Substitutions in a nanobody against ribosomal protein bS20

The starting design is a nanobody (VHH) modelled with all three CDRs against a mostly helical surface of bS20, a protein of the bacterial small ribosomal subunit. All structures and outcomes here are computed predictions, and none has been tested experimentally.

Target sequence: MAHHKSAIKRIRTEQKARSRNRYYKRRVKEAIKSVLSSQNKEEALENFKRTVSLLDKLVNKRIFHRNKAANRKAKLARYINSLEQ

Starting nanobody, numbered sequentially rather than by an antibody scheme: QVQLVESGGGVVQPGRSLRLSCAASGFTSRPDIMGWYRQAPGKQRELVARILVDDDITNYADSVKGRFTISRDNSKNTMYLQMNSLKPEDTAVYYCAAHASSPRYGYRVHWGQGTQVTVSS

Predicted starting complex, target first:
């Protein structure tokens, strides 16, 4: 069984992680929304670059799964390329 | 064969609600992005809402924010547009669109036939 101090530390660590994860998940959603709301390909590309930077940062921090980030980038890249047609 | 089929349009009074459906079939893989567009007589087609498929990330035109909700069902082959607090300026033909690969033609935007929504007293 966990020691009493170990149990308290684990609870506090989990609460901190949940709060940070909610914050960064929200930031990812807003970044993706900016790509989807862009009026033209140039604007979409600028917003996409920021979204890629954010996703890469979060993968490095182990807040966002690498394969999920790659899937998001691929979908958005295909979307942007379709805007010229 | 790729198909997008809209349904649920009709004639309603201002302040009422309608729910549009878009059934998608024939794609080689699930669409990346689906959306609703509308075109009023004499106007250009305009974006109403988009959804990034599988992620529930949505984007709305300012004119419909807070009134319209785009969603997908559990089957993920049908997309919906819940339209609340309808106004006469919402009168248009509403089109479903999907960004996806099709057999032999590659990645492009695919369009439905449209469904008429008329809001009048």
């Amino acid at each position: 069984m966990a020691h009493h101090k170990s149990a308290i530390k684990r609870i506090r660590t989990e609460q901190k992680a949940r709060s940070r994860n909610r914050y960064y998940k929200r930031r990812v959603k807003e970044a993706i929304k900016s790509v989807l709301s862009s009026q033209n390909k140039e604007e979409a590309l600028e917003n996409f670059k920021r979204t890629v930077s954010l996703l890469d940062k979060l993968v490095n921090k182990r807040i966002f799964h690498r394969n999920k980030a790659a899937n998001r980038k691929a979908k958005l890249a295909r979307y942007i390329n379709s805007l010229e047609q | 064969q790729v198909q997008l089929v809209e349904s649920g349009g009709g004639v309603v009074q201002p302040g009422r609600s309608l729910r549009l459906s878009c059934a998608a079939s024939g794609f080689t893989s699930r669409p990346d992005i689906m959306g609703w567009y509308r075109q009023a007589p004499g106007k250009q087609r305009e974006l109403v809402a988009r959804i990034l498929v599988d992620d529930d990330i949505t984007n709305y035109a300012d004119s419909v924010k807070g009134r319209f909700t785009i969603s997908r069902d559990n089957s993920k082959n049908t997309m919906y547009l819940q339209m609340n607090s309808l106004k006469p300026e919402d009168t248009a033909v509403y089109y479903c669109a999907a960004h996806a690969s099709s057999p032999r033609y590659g990645y492009r935007v695919h369009w439905g036939q449209g469904t008429q929504v008329t809001v009048s007293s």

In CDR1, Asp32 pairs with target Arg78, and Ile33 rests on target Leu36 and Tyr79. In CDR2, Arg50 hydrogen-bonds to the latter two residues, while Asp54 and Asp55 face a basic patch formed by target Arg72 and Lys75. In CDR3, His99 and Tyr107 both reach target Ser82. This design is the first reference, and a substitution is carried forward only if it improves predicted binding.

Round 1 tests I57V in CDR2, where the isoleucine lies against target Lys29, Ile32 and Lys33. The mutant is expected to bind about as well as the reference. Valine keeps all three contacts, so the extra carbon appears dispensable.

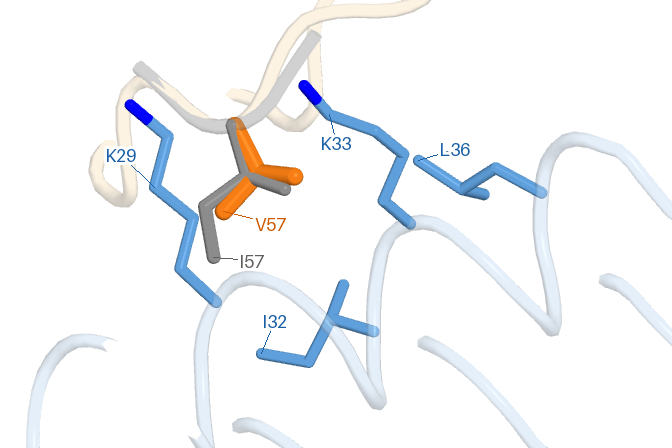
I57V beside target Lys29, Ile32, Lys33 and Leu36, with the old side chain gray, the new one orange and target residues blue. Each close-up shows one of several predicted models, with close polar atoms joined by dashes; the text follows the consensus of the predictions, so the two can differ.

Round 2 makes V53E in CDR2, where the valine backbone hydrogen-bonds to target Lys75. The variant is predicted to be a weaker binder than the reference. Glutamate forms a salt bridge with Lys75 while binder Asp55 loses its own, suggesting that the acids compete for one partner.

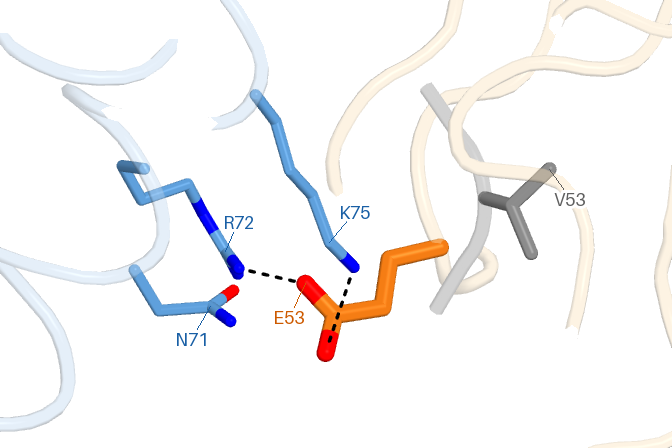
V53E with target Asn71, Arg72 and Lys75.

Round 3 introduces R104S at a CDR3 position with no stable target contact. The variant shows essentially unchanged predicted binding. Serine finds no partner either, as fits a position outside the interface.

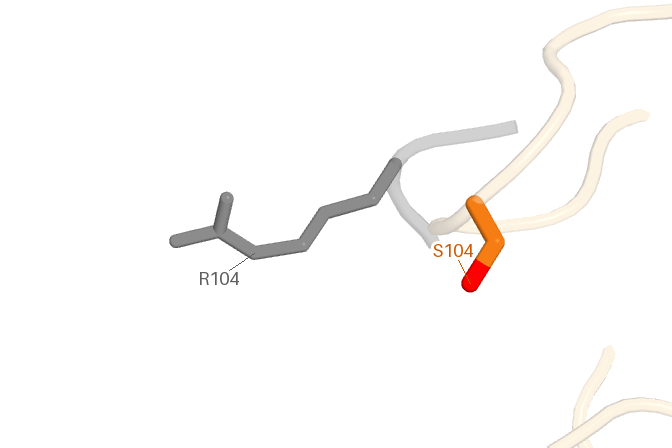
R104S, with no target residue near enough to draw.

In round 4, D32G removes the CDR1 side chain that touches target Lys75 and pairs with Arg78. The mutant is expected to bind less avidly than the reference. Glycine only grazes Lys75, and the missing salt bridge is a likely cause.

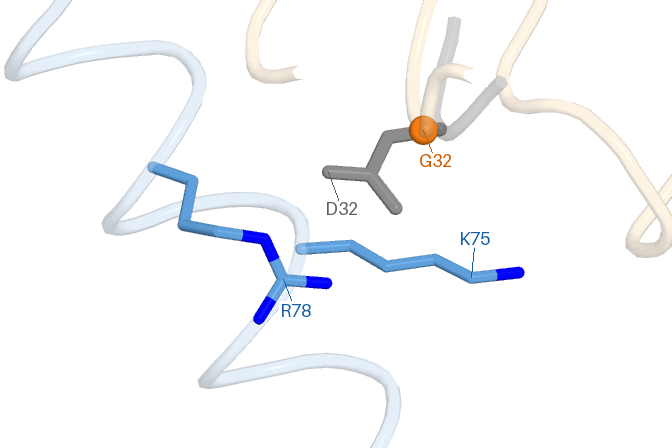
D32G with target Lys75 and Arg78.

Round 5 tests I33M, at the CDR1 residue resting on target Leu36 and Tyr79. The variant is about level with the reference in computed binding. Methionine covers both residues and seems an adequate hydrophobic replacement, although binder Asn59 loses contact with target Ser37 and binder His99 loses its hydrogen bond.

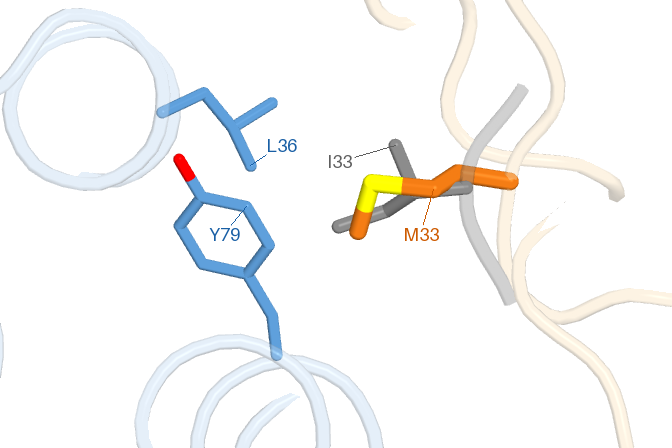
I33M with target Leu36 and Tyr79.

In round 6, R50D reverses the charge of the CDR2 residue that hydrogen-bonds to target Tyr79 and the Leu36 backbone. The variant shows far poorer predicted binding. It cannot be placed reliably on the target, so its contacts are unknown. Aspartate presumably lacks both the reach and the hydrogen-bond donors of arginine.

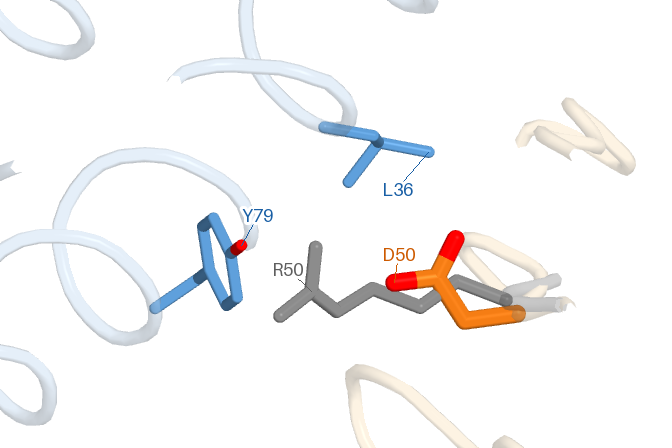
R50D laid onto the reference pose, with target Leu36 and Tyr79.

In round 7, D32E lengthens the CDR1 acid that contacts target Lys75 and Arg78. The mutant is expected to bind much as the reference does. Glutamate gives up the packing against Lys75 but keeps the Arg78 salt bridge. Taken with D32G, this suggests that the charge pair matters more than the exact shape.

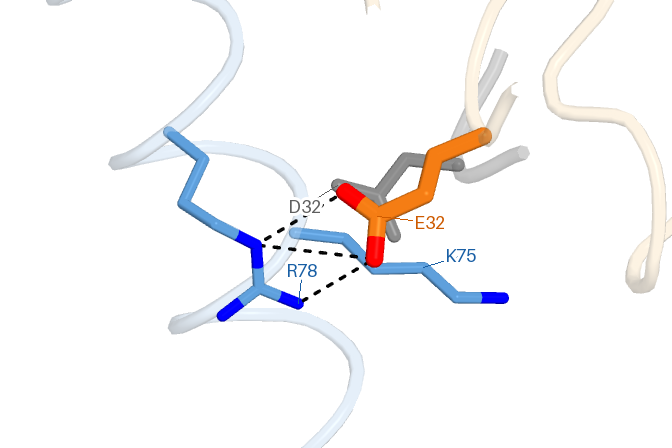
D32E with target Lys75 and Arg78.

Round 8 makes Y107S in CDR3, where tyrosine lies against target Arg78 and Ser82. The variant is predicted to be a stronger binder and becomes the reference. Serine keeps both contacts and adds target Asn81, perhaps because a small residue settles closer to the helix.

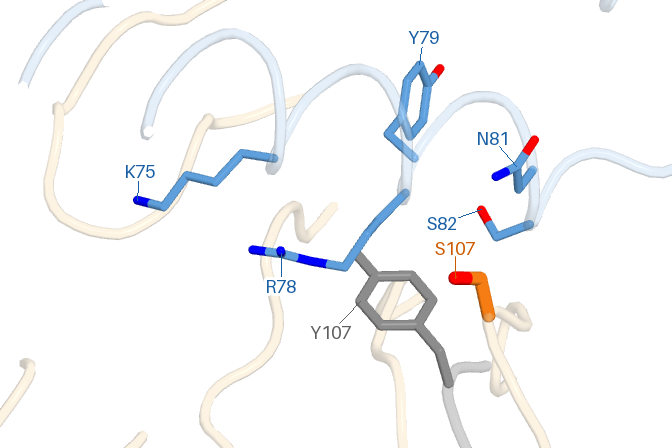
Y107S with target Arg78, Asn81 and Ser82.

Round 9 tests V53D, at the CDR2 valine whose backbone bonds to target Lys75. The variant shows much poorer computed binding. Like glutamate, aspartate pairs with Lys75 at the expense of binder Asp55, and binder Ser107 also leaves target Arg78. Another negative charge beside binder Asp54, Asp55 and Asp56 may strain the loop.

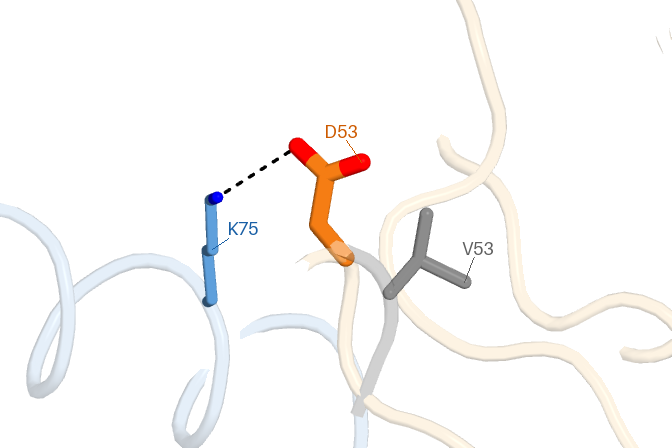
V53D with target Lys75.

In round 10, L52F enlarges a CDR2 residue that, in the current reference, packs only against target Lys75. The mutant is expected to bind more avidly, and Y107S+L52F becomes the reference. Phenylalanine touches target Ile32, Leu36, Arg72, Lys75 and Leu76, and binder Arg50 gains a hydrogen bond to the target Ser38 backbone. Filling this largely hydrophobic space between helices probably outweighs the loss of polar links from binder Val53 and Asp55 to Lys75.

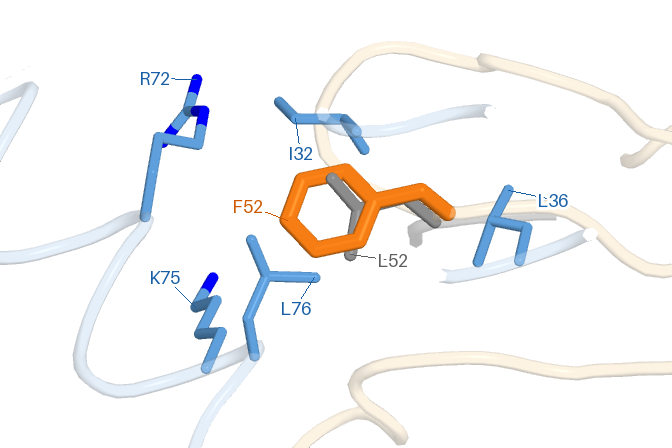
L52F with target Ile32, Leu36, Arg72, Lys75 and Leu76.

In round 11, S107Y restores tyrosine where the CDR3 serine touches target Arg78, Asn81 and Ser82. The variant is predicted to bind about the same as the reference, so serine stays. The Asn81 contact disappears at little apparent cost, suggesting that the benefit of serine depends on the rest of the interface.

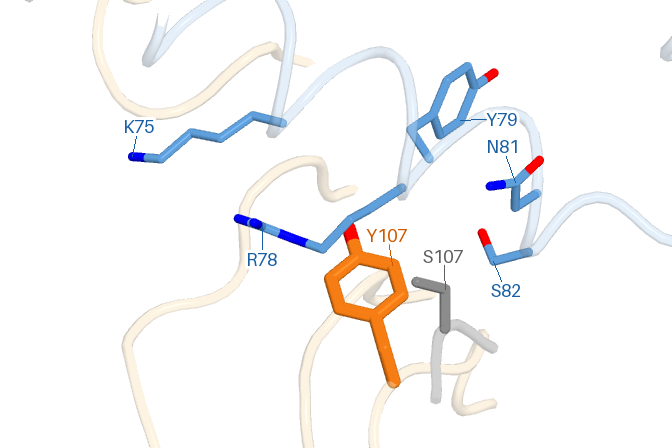
S107Y with target Arg78, Asn81 and Ser82.

Round 12 tests T58H in CDR2, where threonine only brushes target Lys33 and Leu36. The variant shows far poorer predicted binding. Histidine merely grazes Lys33, so its own contacts do not explain the drop. Its bulk may shift CDR2, since binder Phe52 loses target Leu36 and binder Arg50 loses target Ser38.

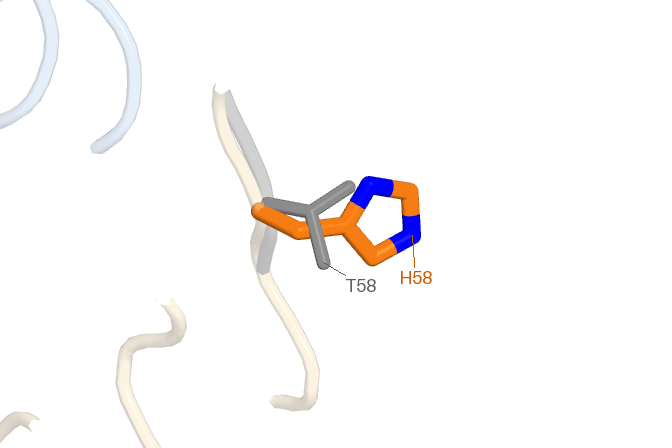
T58H, with no target residue near enough to draw.

Round 13 makes S101Q in CDR3, where serine has only marginal contact with target Arg78. The mutant is expected to bind less avidly than the reference. Glutamine packs against Arg78 and hydrogen-bonds to it, but binder Arg50, Phe52 and Ser107 each lose a contact. The new bond may come at the cost of the wider fit.

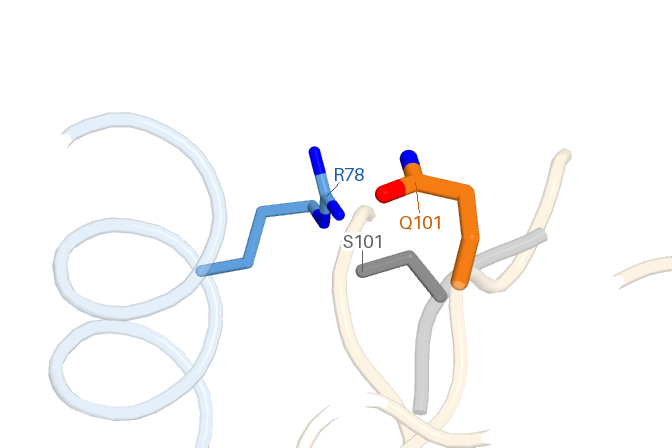
S101Q with target Arg78.

In round 14, R50Q replaces the CDR2 arginine that now hydrogen-bonds to target Tyr79 and the backbones of Leu36 and Ser38. The variant is predicted to be a much weaker binder. Glutamine retains only packing against Leu36. Since a neutral replacement also fares badly, the R50D result probably reflects the lost hydrogen bonds and not just the added negative charge.

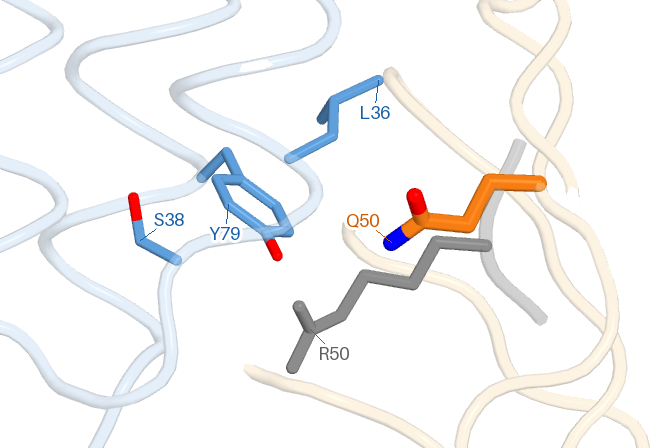
R50Q with target Leu36, Ser38 and Tyr79.

Round 15 tests H99I in CDR3, where histidine rests on target Tyr79 and hydrogen-bonds to Ser82. The variant shows far poorer computed binding. Isoleucine still touches Tyr79 but cannot form the bond, and binder Ile33 and Arg50 also lose contacts. I33M lost the same Ser82 bond without a clear penalty, so the flat shape of the ring may matter too.

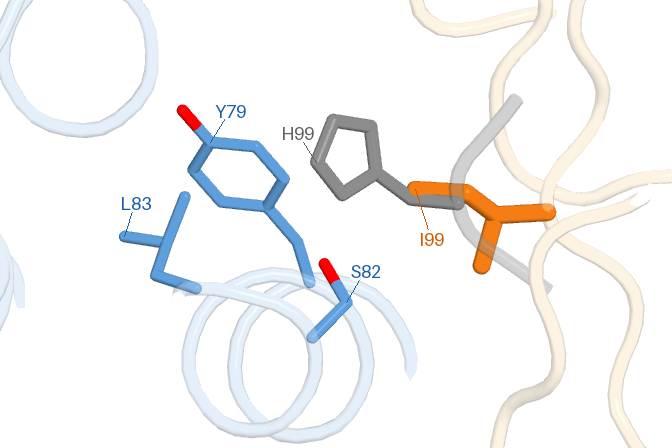
H99I with target Tyr79, Ser82 and Leu83.

In round 16, I33P changes the CDR1 residue covering target Leu36 and Tyr79. The mutant is expected to bind far less avidly than the reference. Proline reaches only Tyr79, and binder Asp32 switches its salt bridge from target Arg78 to Lys75. Unlike methionine, proline constrains the backbone and probably reshapes the loop.

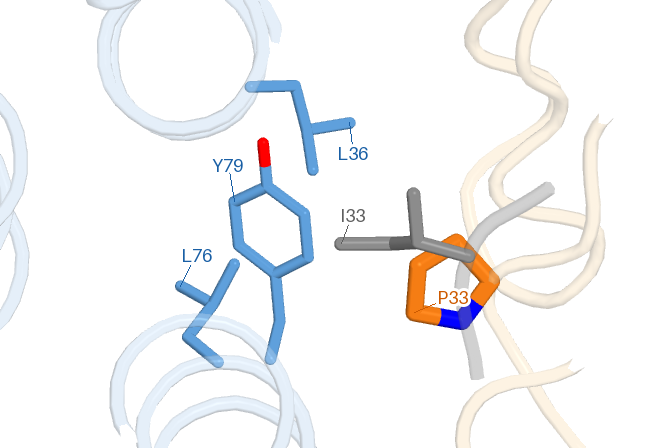
I33P with target Leu36, Leu76 and Tyr79.

Round 17 makes D54E in CDR2, where aspartate forms salt bridges with target Arg72 and Lys75. The variant is predicted to be a stronger binder and becomes the reference. Glutamate packs against both residues and keeps the Arg72 bridge, while binder Asp32 now pairs with Lys75. The extra methylene may spread the existing acids more favorably over the basic patch.

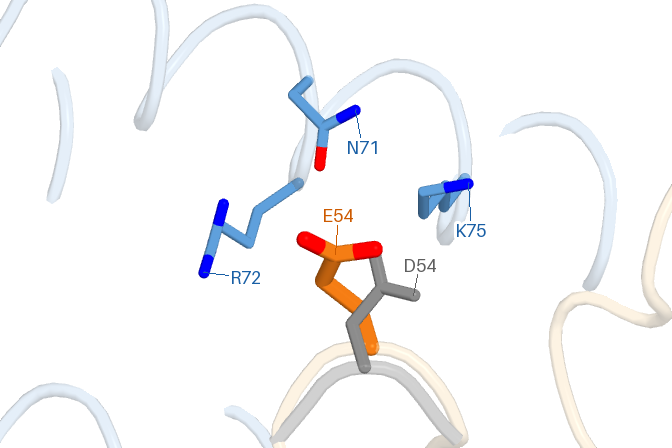
D54E with target Asn71, Arg72 and Lys75.

The best design of the series is L52F+D54E+Y107S. Its interface is modelled with confidence, and its predicted binding is far better than that of the start.

Final sequence: QVQLVESGGGVVQPGRSLRLSCAASGFTSRPDIMGWYRQAPGKQRELVARIFVEDDITNYADSVKGRFTISRDNSKNTMYLQMNSLKPEDTAVYYCAAHASSPRYGSRVHWGQGTQVTVSS

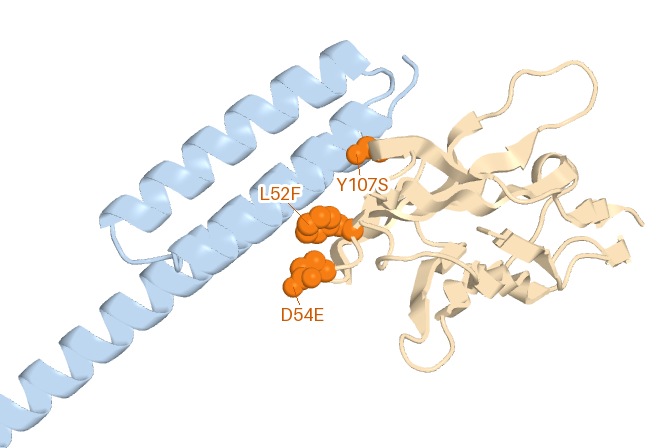
The final complex, with the target pale blue, the binder pale orange and the side chains that differ from the start as orange spheres.

Against this surface of bS20, the predictions favor a binder with phenylalanine at position 52 to fill the space between helices and arginine at 50 to bond to the target backbone and Tyr79. They also favor histidine at 99 and a hydrophobic residue such as isoleucine or methionine at 33, both against target Tyr79. The target's Arg72, Lys75 and Arg78 are best met by either acid at binder position 32 and glutamate at 54, alongside Asp55. Valine at 57 and serine at 104 are tolerated, and serine at 107 is at least as good as tyrosine. The predictions disfavor an extra acid at 53, aspartate or glutamine at 50, glycine at 32, proline at 33, isoleucine at 99, and the added bulk of histidine at 58 or glutamine at 101.